How does a small protein hold a surface that is greasy in one place and positively charged in the next? The target here, a PEBP family protein from Streptomyces, sets that problem. Its first helix shows M4, L7 and L8 beside the charged K6 and K11. Nearby loops offer A132 and I134, with R52, R125, K166 and R189 around them. Greasy patches favor side chains that bury surface, while the positive charges favor acids.

Every structure and every verdict on binding below is computed, not measured at the bench.

Target sequence: MAVMGKLLKNKRAGDEGLAWHAPNLAGANTLQLSSPDFAHEATIPTLHAGKRLGGQDLSPALAWDAAPAQTAQLLLVIEDPDAPTALPYNHGIALLDAALTGVPQGGLDAETPADGVRLLSSGSRRGYLGPAPIKGHGPHRYVFQLFALGKPLTIGKSDTVPDSAKPRAVLAAAGDVLARGRLDGFYERV

The binder is a 66-residue minibinder: two helices, with a loop at each end. It is the first baseline.

Starting binder sequence: DYVLSEDERKERIKLLKAVYKEAKKRYKKEKDTLSKEEKKEYKRIIKKAERKLKAGDVDFEELPPY

This is the structural model for those sequences.
């Protein structure tokens, strides 16, 4: 019996805190973000789920159409809005070279990132963290969000994003979104 | 694996306190209608949450990092 999920069934961060709904990240929904590993609104295979669940924390492959020519940088943000946290839980955040049209499986690994991928801090860690939702809490969404930025992302007076930057500071500093795309995967523990 | 940030640790402590409080409240209210297995699980969660909170230990198997 999944008592913990029952106790927390109404405790969810909610969609409002997603990067997708931040006013500074608004833009044309013209990037076609997809994965060969799961379809939009389908279940993410267990291989890509957390190690505590028998998965491998292996980031799924991602693919998209070429970003607008004026794109300086891509920002990838992976969030769980169904976690029982104040804000959506960050499962990964990365800056990508503007010319990329995909990331291979495992390409969001902090120690061996794919070419053109710079993993940012998700707190005290870097890299993709696989789904590990609370048992009996219902399905959780894992929202992959890709933003084509018209200028390189910087924080404060820096000419880049410092390694110590917190995810919410990165999201708040982003702007000039020329195009964006979204891919939702589900994972549930019963 | 990974190490929780101080902000994440604080948030998990708040959540564990909420779990402890809600579990005790529900158990008291519902125990006459709960199954034997449900009663056992409520008691286990309540006792484990209390122990973890006293120790300042945020590693709680039932609350994985989502």
């Amino acid at each position: 019996m999944a008592v913990m999920g029952k106790l927390l069934k109404n405790k969810r961060a909610g969609d409002e805190g997603l990067a997708w709904h931040a006013p500074n990240l608004a833009g044309a929904n013209t990037l076609q973000l997809s994965s060969p590993d799961f379809a939009h609104e389908a279940t993410i295979p267990t291989l890509h789920a957390g190690k505590r669940l028998g998965g491998q924390d292996l980031s799924p492959a991602l693919a998209w159409d070429a970003a607008p020519a004026q794109t300086a940088q891509l920002l990838l943000v992976i969030e769980d809005p169904d976690a029982p946290t104040a804000l959506p839980y960050n499962h990964g955040i990365a800056l990508l070279d503007a010319a990329l049209t995909g990331v291979p499986q495992g390409g969001l690994d902090a120690e061996t990132p794919a070419d053109g991928v710079r993993l940012l801090s998700s707190g005290s860690r870097r890299g993709y963290l696989g789904p590990a939702p609370i048992k009996g809490h219902g399905p959780h969404r894992y929202v992959f969000q890709l933003f084509a930025l018209g200028k390189p992302l910087t924080i404060g007076k820096s000419d880049t994003v410092p390694d110590s930057a917190k995810p919410r500071a990165v999201l708040a500093a982003a702007g000039d979104v020329l195009a964006r795309g979204r891919l939702d995967g589900f994972y549930e523990r019963v | 694996d990974y190490v929780l940030s101080e902000d994440e640790r604080k948030e998990r402590i708040k959540l564990l306190k909420a779990v402890y409080k809600e579990a005790k409240k529900r158990y008291k209210k519902e125990k006459d209608t709960l199954s034997k297995e449900e009663k056992k699980e409520y008691k286990r969660i309540i006792k484990k949450a209390e122990r973890k909170l006293k120790a300042g230990d945020v590693d709680f198997e039932e609350l994985p990092p989502y």

Take helix 1 of the binder first. What does the mutant E11D+A18Y+E22R do, with one acid shortened, one small residue made aromatic and one charge reversed?

Result: it is computed to be favorable, and it becomes the new baseline. A18 has no steady contact, whereas Y18 lies against the target's L8 and K11. E22 only grazes the target's L7; R22 packs there and its side chain hydrogen-bonds to L7's backbone. D11 gives up E11's contacts with the target's T85 and A86. The added surface at 18 and 22 probably outweighs that loss, though the three mutations are not separated.

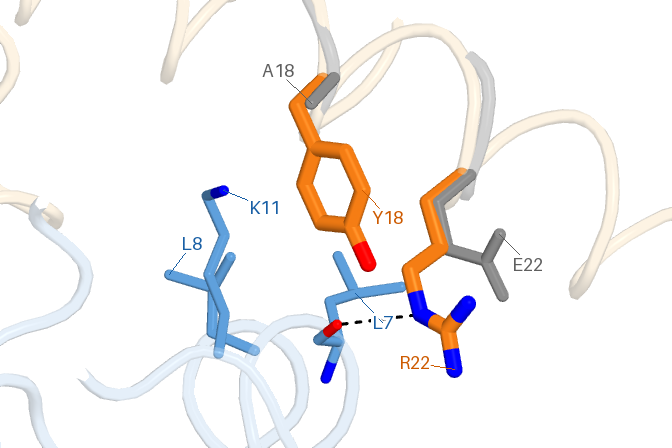
A18Y and E22R near target residues L7, L8 and K11, with the old side chains gray, the new ones orange and the target's residues blue. Here and below, any dashes link polar atoms that lie close in one sampled model; a bond that most other predictions lack is treated as absent in the text.

Does the new baseline depend on those helix 1 side chains? Consider Y18A+R22E+A55K, where the last mutation sits on helix 2.

Result: the mutant is computed to be strongly unfavorable, so the baseline stays. A18 keeps the target's K11 but loses L8. E22 still packs on L7 without the hydrogen bond to its backbone, and position 55 has no steady contact before or after. The smaller side chain at 18 probably leaves greasy surface uncovered, but the mutations come as a set.

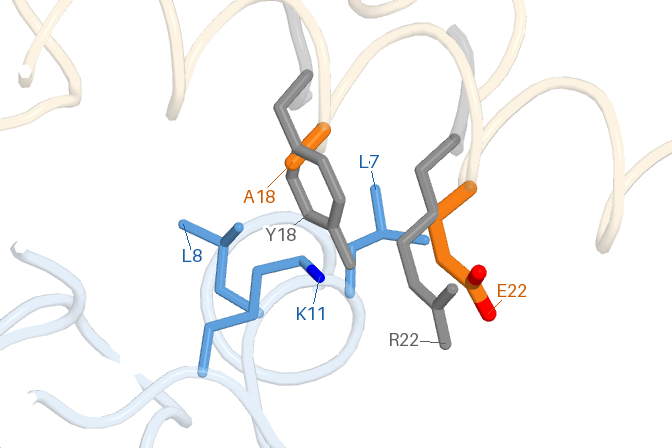
Y18A and R22E near target residues L7, L8 and K11.

What if helix 1 is trimmed at one position and made greasier at another, with A23G+K29L?

Result: this mutant is computed to be strongly favorable and becomes the baseline. The local contacts do not explain why: G23 merely brushes the target's L7, where A23 packs, and position 29 has no steady contact either way. The changes lie elsewhere. Binder Y2 now packs on the target's L129, V3 pairs backbone to backbone with S124, and Y42 hydrogen-bonds to K6, while I45 and L63 lose M4. Neither mutation can be credited alone.

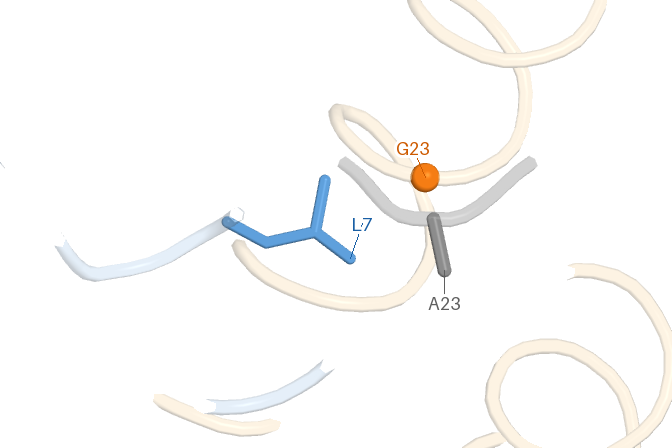
A23G near target residue L7.

Now the tail loop, where two prolines sit side by side. Can P64F+P65E offer the target an aromatic ring and an acid instead?

Result: the change is computed to be strongly unfavorable, and the baseline stays. P64 packs on the target's A132 and I134; F64 keeps I134 and reaches M4 and L8, but loses A132. P65 rests on R52, L129 and A132, of which E65 keeps only R52. The binder also shifts, and D7 loses its salt bridge with K166. The new side chains may simply fit poorly beside small A132.

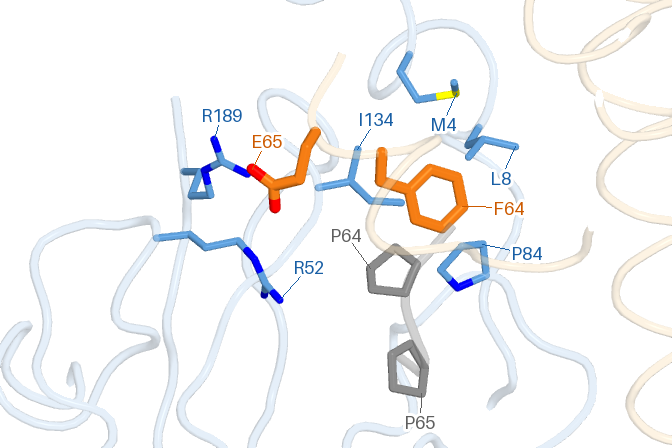
P64F and P65E near target residues including M4, L8, R52 and I134, with the old binder laid onto the new pose.

Would the acid at 65 fare better with a greasy neighbor at 61? The mutant is E61F+P65E.

Result: strongly unfavorable, by computation; the baseline holds. F61 gains packing on the target's M4, where E61 only grazes R189. E65 forms a salt bridge with R52 but leaves L129 and A132. The charge pair probably does not repay the lost greasy contact. D7's salt bridge with K166 goes too.

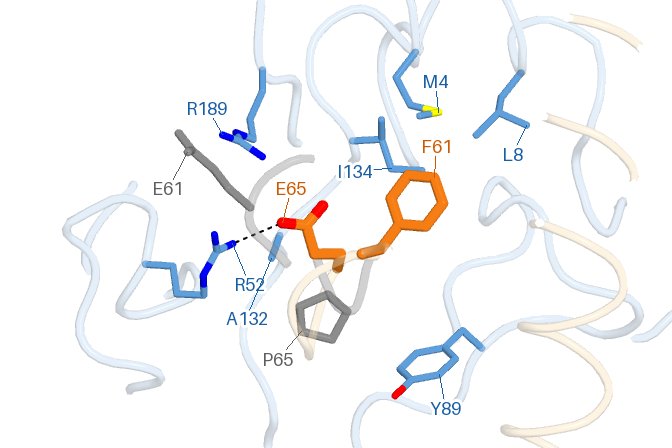
E61F and P65E near target residues including M4, R52, L8 and A132.

Next, how much does a hydroxyl matter? Y42F on helix 2 removes one, and L63F in the tail loop adds a ring.

Result: the pair is computed to be strongly unfavorable and is not kept. Y42 packs on the target's M1 and V3 and hydrogen-bonds to K6. F42 packs on V3 and L7, and without a hydroxyl it cannot make that hydrogen bond. F63 trades I134 for M4. The lost polar contact may contribute, but L63F is not ruled out as the cause.

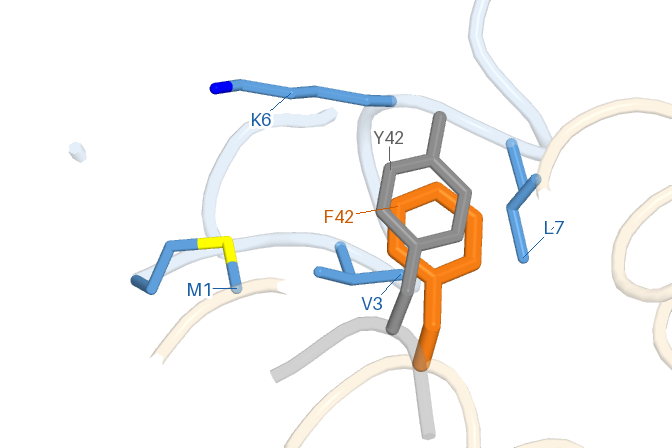
Y42F near target residues M1, V3, K6 and L7.

Can a charge reversal on helix 2 change the picture for an acid at 65? Here the mutant is E50K+P65E.

Result: it is computed to be strongly unfavorable, leaving the baseline in place. Position 50 has no steady contact before or after. E65 pairs with the target's R52 and keeps L129, yet loses A132. Y42's hydrogen bond to K6 also disappears. Again, a charged side chain seems a poor substitute for proline beside A132.

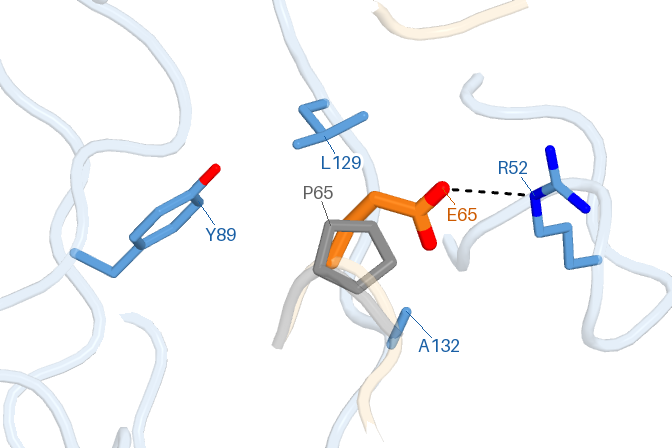
P65E near target residues R52, Y89, L129 and A132.

What about the ring at 64 without the acid at 65? L4P+P64F tests it, with a new proline in the first loop.

Result: this one is computed to be unfavorable, though less severely, and the baseline stays. Position 4 only touches the target's S124 lightly in both versions. F64 leaves A132 and I134 and just grazes R52. The larger ring probably does not fit where proline sits.

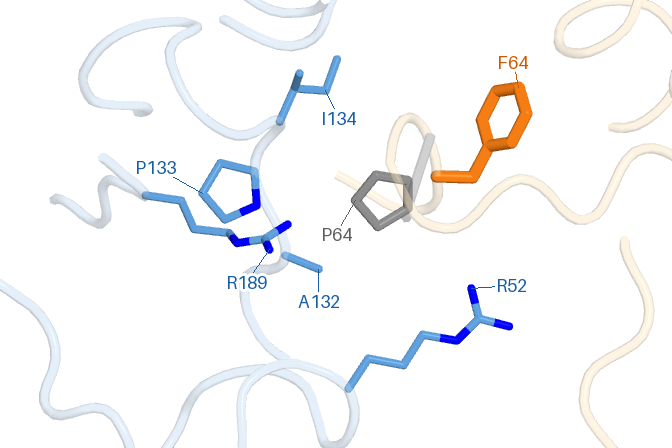
P64F near target residues including R52, A132, P133 and I134.

Does a conservative swap on helix 1 alter the fate of the 61 and 65 pair? The mutant is K25R+E61F+P65E.

Result: strongly unfavorable again, as computed, so nothing is carried forward. R25, like K25, has no steady contact. F61 packs on the target's M4, and E65 pairs with both R52 and R189 while losing L129 and A132. Y2 loses its hydrogen bond to Y89. Even two charge partners do not appear to compensate.

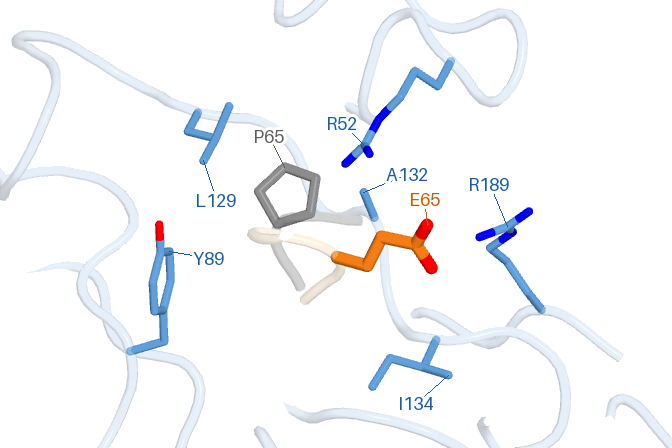
P65E near target residues including R52, L129, A132 and R189.

And with a slightly larger residue in the first loop? Try S5T+P65E.

Result: the mutant is computed to be strongly unfavorable; the baseline is unchanged. S5 grazes the target's G123 and S124, and T5 grazes K166 instead. E65 now pairs with R189, packs on I134 and bonds to it backbone to backbone, but R52, L129 and A132 are gone. The whole binder shifts, so this loss probably isn't purely local.

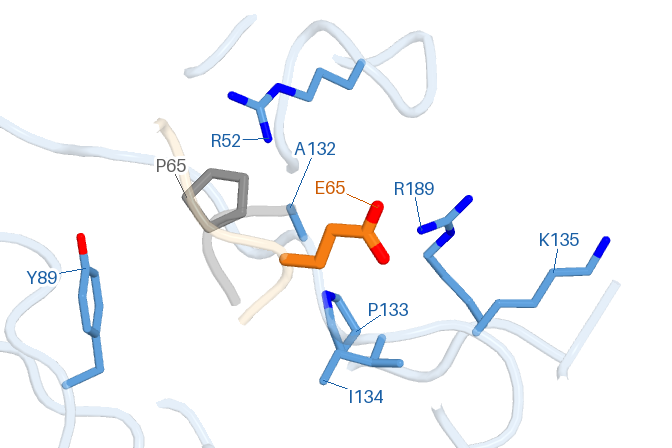
P65E near target residues including R52, A132, I134 and R189.

Suppose two other charges change as well, in K40E+E62T+P65E. What then?

Result: it is computed to be strongly unfavorable, and the baseline remains. Position 40 has no steady contact in either form. T62 loses E62's packing on the target's M4, perhaps because it is shorter. E65 pairs with R52 and R189 but leaves L129 and A132, and the binder shifts.

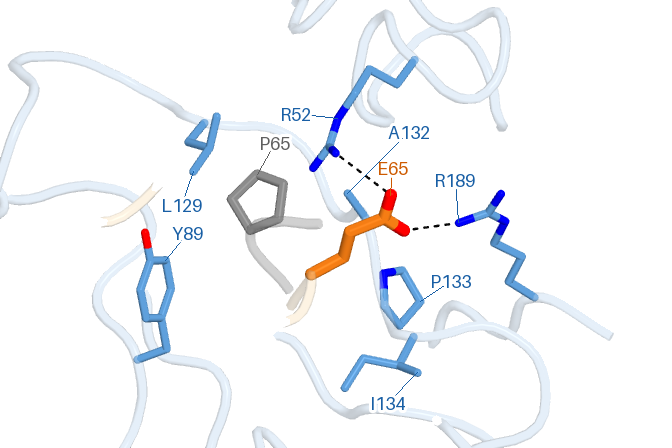
P65E near target residues including R52, L129, A132 and R189.

R26 on helix 1 sits close to the target's K6, and like charges repel. Does R26M+P64F relieve that?

Result: the combination is computed to be strongly unfavorable and is dropped. M26 removes the like charge and still packs on L7. F64 keeps I134 and gains L8 but loses A132, while Y2 loses both Y89 and L129. Any benefit from M26 is hidden by its company.

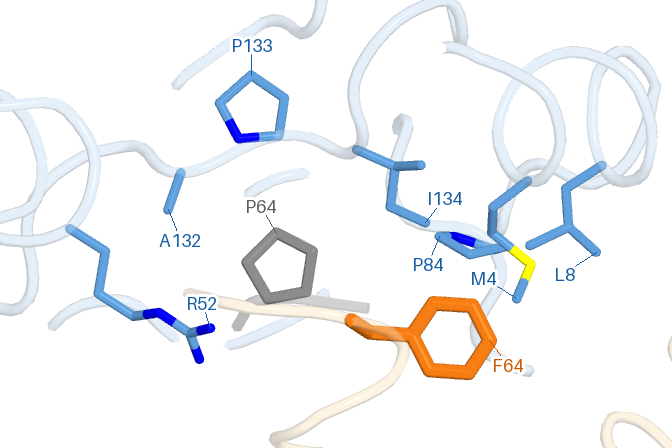
P64F near target residues including L8, A132, P133 and I134.

Which matters more at the tail, grease or polarity? Y2H+E38F+P64Q changes three places at once.

Result: computation makes it strongly unfavorable, so the baseline stands. Y2 hydrogen-bonds to the target's Y89 and packs on S124 and L129; H2 has only a hydrogen bond to R125. F38 swaps M1 for V3, K6 and L7. Q64 merely skims A132 and I134, where P64 packs, possibly because it is polar. The binder shifts, and no single mutation can be blamed.

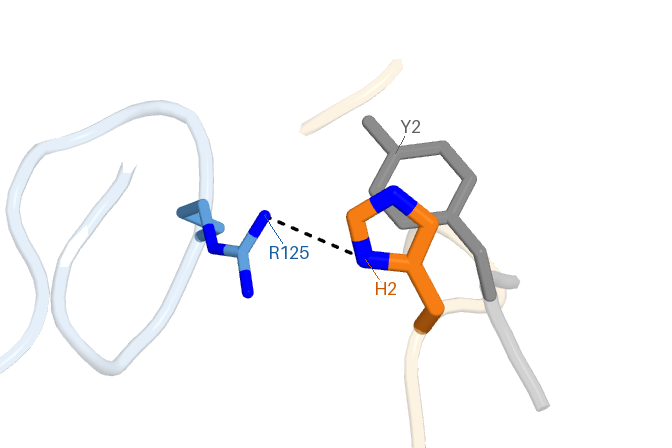
Y2H near target residue R125, with the old binder laid onto the new pose.

Can a smaller residue on helix 2 make room for the ring at 64? The mutant is E41S+P64F.

Result: it is computed to be strongly unfavorable, with no change to the baseline. S41 packs on the target's V3 just as E41 does. F64 only skims R52, having lost A132 and I134, and D59 loses its salt bridge with R52. Poor fit of the ring is again the likelier reading.

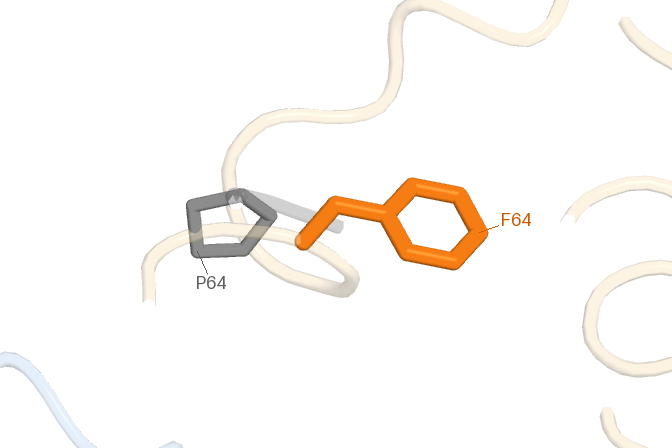
P64F with the old binder laid onto the new pose, where no target residue is close enough to be drawn.

Is the charge at 22 needed, and must the last residue be tyrosine? R22E+Y66H asks both.

Result: the mutant is computed to be neutral, about level with the baseline, which is kept. E22 loses the hydrogen bond to L7's backbone and only grazes L7. H66 retains every contact of Y66: packing on the target's A83, P84, T85, Y89 and I134, plus backbone hydrogen bonds to A132 and Y142. Both side chains are aromatic rings, which may be why the swap is tolerated.

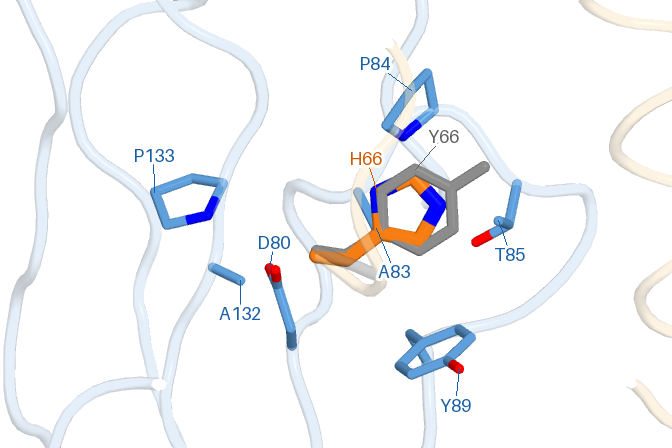
Y66H near target residues including A83, P84, T85 and Y89.

Position 18 returns, now without a change at 22. What does D1S+Y18A do?

Result: strongly unfavorable, the computation says, and the baseline stays. D1 only grazes the target's S124 and R125, and S1 has no steady contact. A18 barely reaches L8 and K11, where Y18 packs on both. Lost aromatic surface is the likely reason, echoing the earlier Y18A mutant.

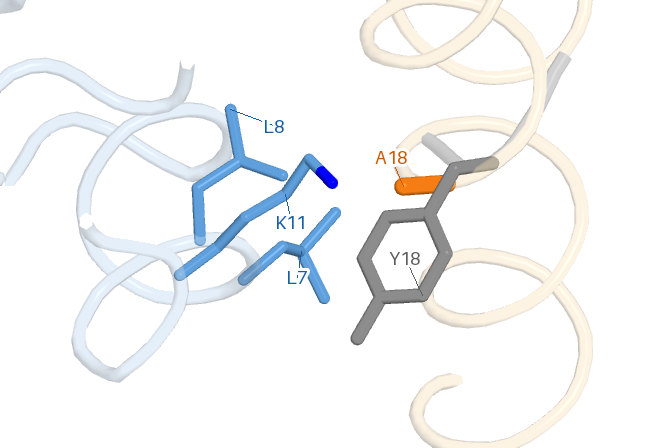
Y18A near target residues L7, L8 and K11.

Finally, can charge be kept while shape changes? R22K+D59E does so on helix 1 and in the tail loop.

Result: it is computed to be unfavorable, and the baseline is kept. K22 loses R22's hydrogen bond to L7's backbone and only grazes L7. E59 loses D59's salt bridge with the target's R52, although it is still an acid. Side-chain length probably matters here, but the two mutations are not separated.

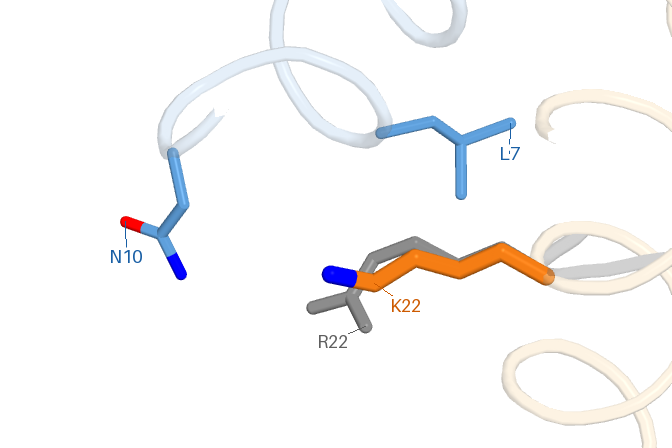
R22K near target residues L7 and N10.

The best design is therefore the baseline set by A23G+K29L, which also carries E11D+A18Y+E22R. Against the starting binder, it is computed to be strongly favorable.

Final binder sequence: DYVLSEDERKDRIKLLKYVYKRGKKRYKLEKDTLSKEEKKEYKRIIKKAERKLKAGDVDFEELPPY

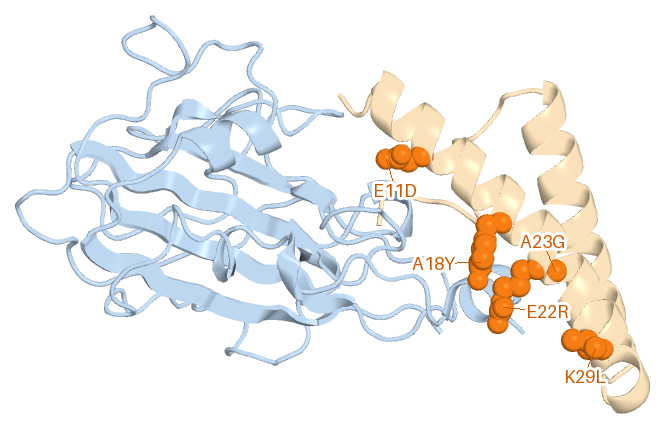
The whole final complex, with the target pale blue, the binder pale orange and the side chains that differ from the start shown as orange spheres.

So what does this target want? The predictions favor a large aromatic at 18, over the target's L8 and K11; both mutants that return it to alanine fall far behind. They favor proline at 64 and 65, against A132 and its neighbors. Every mutant with phenylalanine or glutamine at 64, or glutamate at 65, does worse, though always with another mutation present. Avoid assuming that an acid near R52 or R189 will pay for lost packing.

An aromatic at 66 suits the pocket around P84 and Y89, and histidine serves about as well as tyrosine. Arginine at 22 makes good contacts, yet glutamate is tolerated in one pairing, so its necessity is doubtful. Tyrosine at 2 and 42, and aspartate at 59, look worth keeping for their polar contacts, but each was tested only in company. The gain from A23G+K29L is large, shared and not explained by direct contact.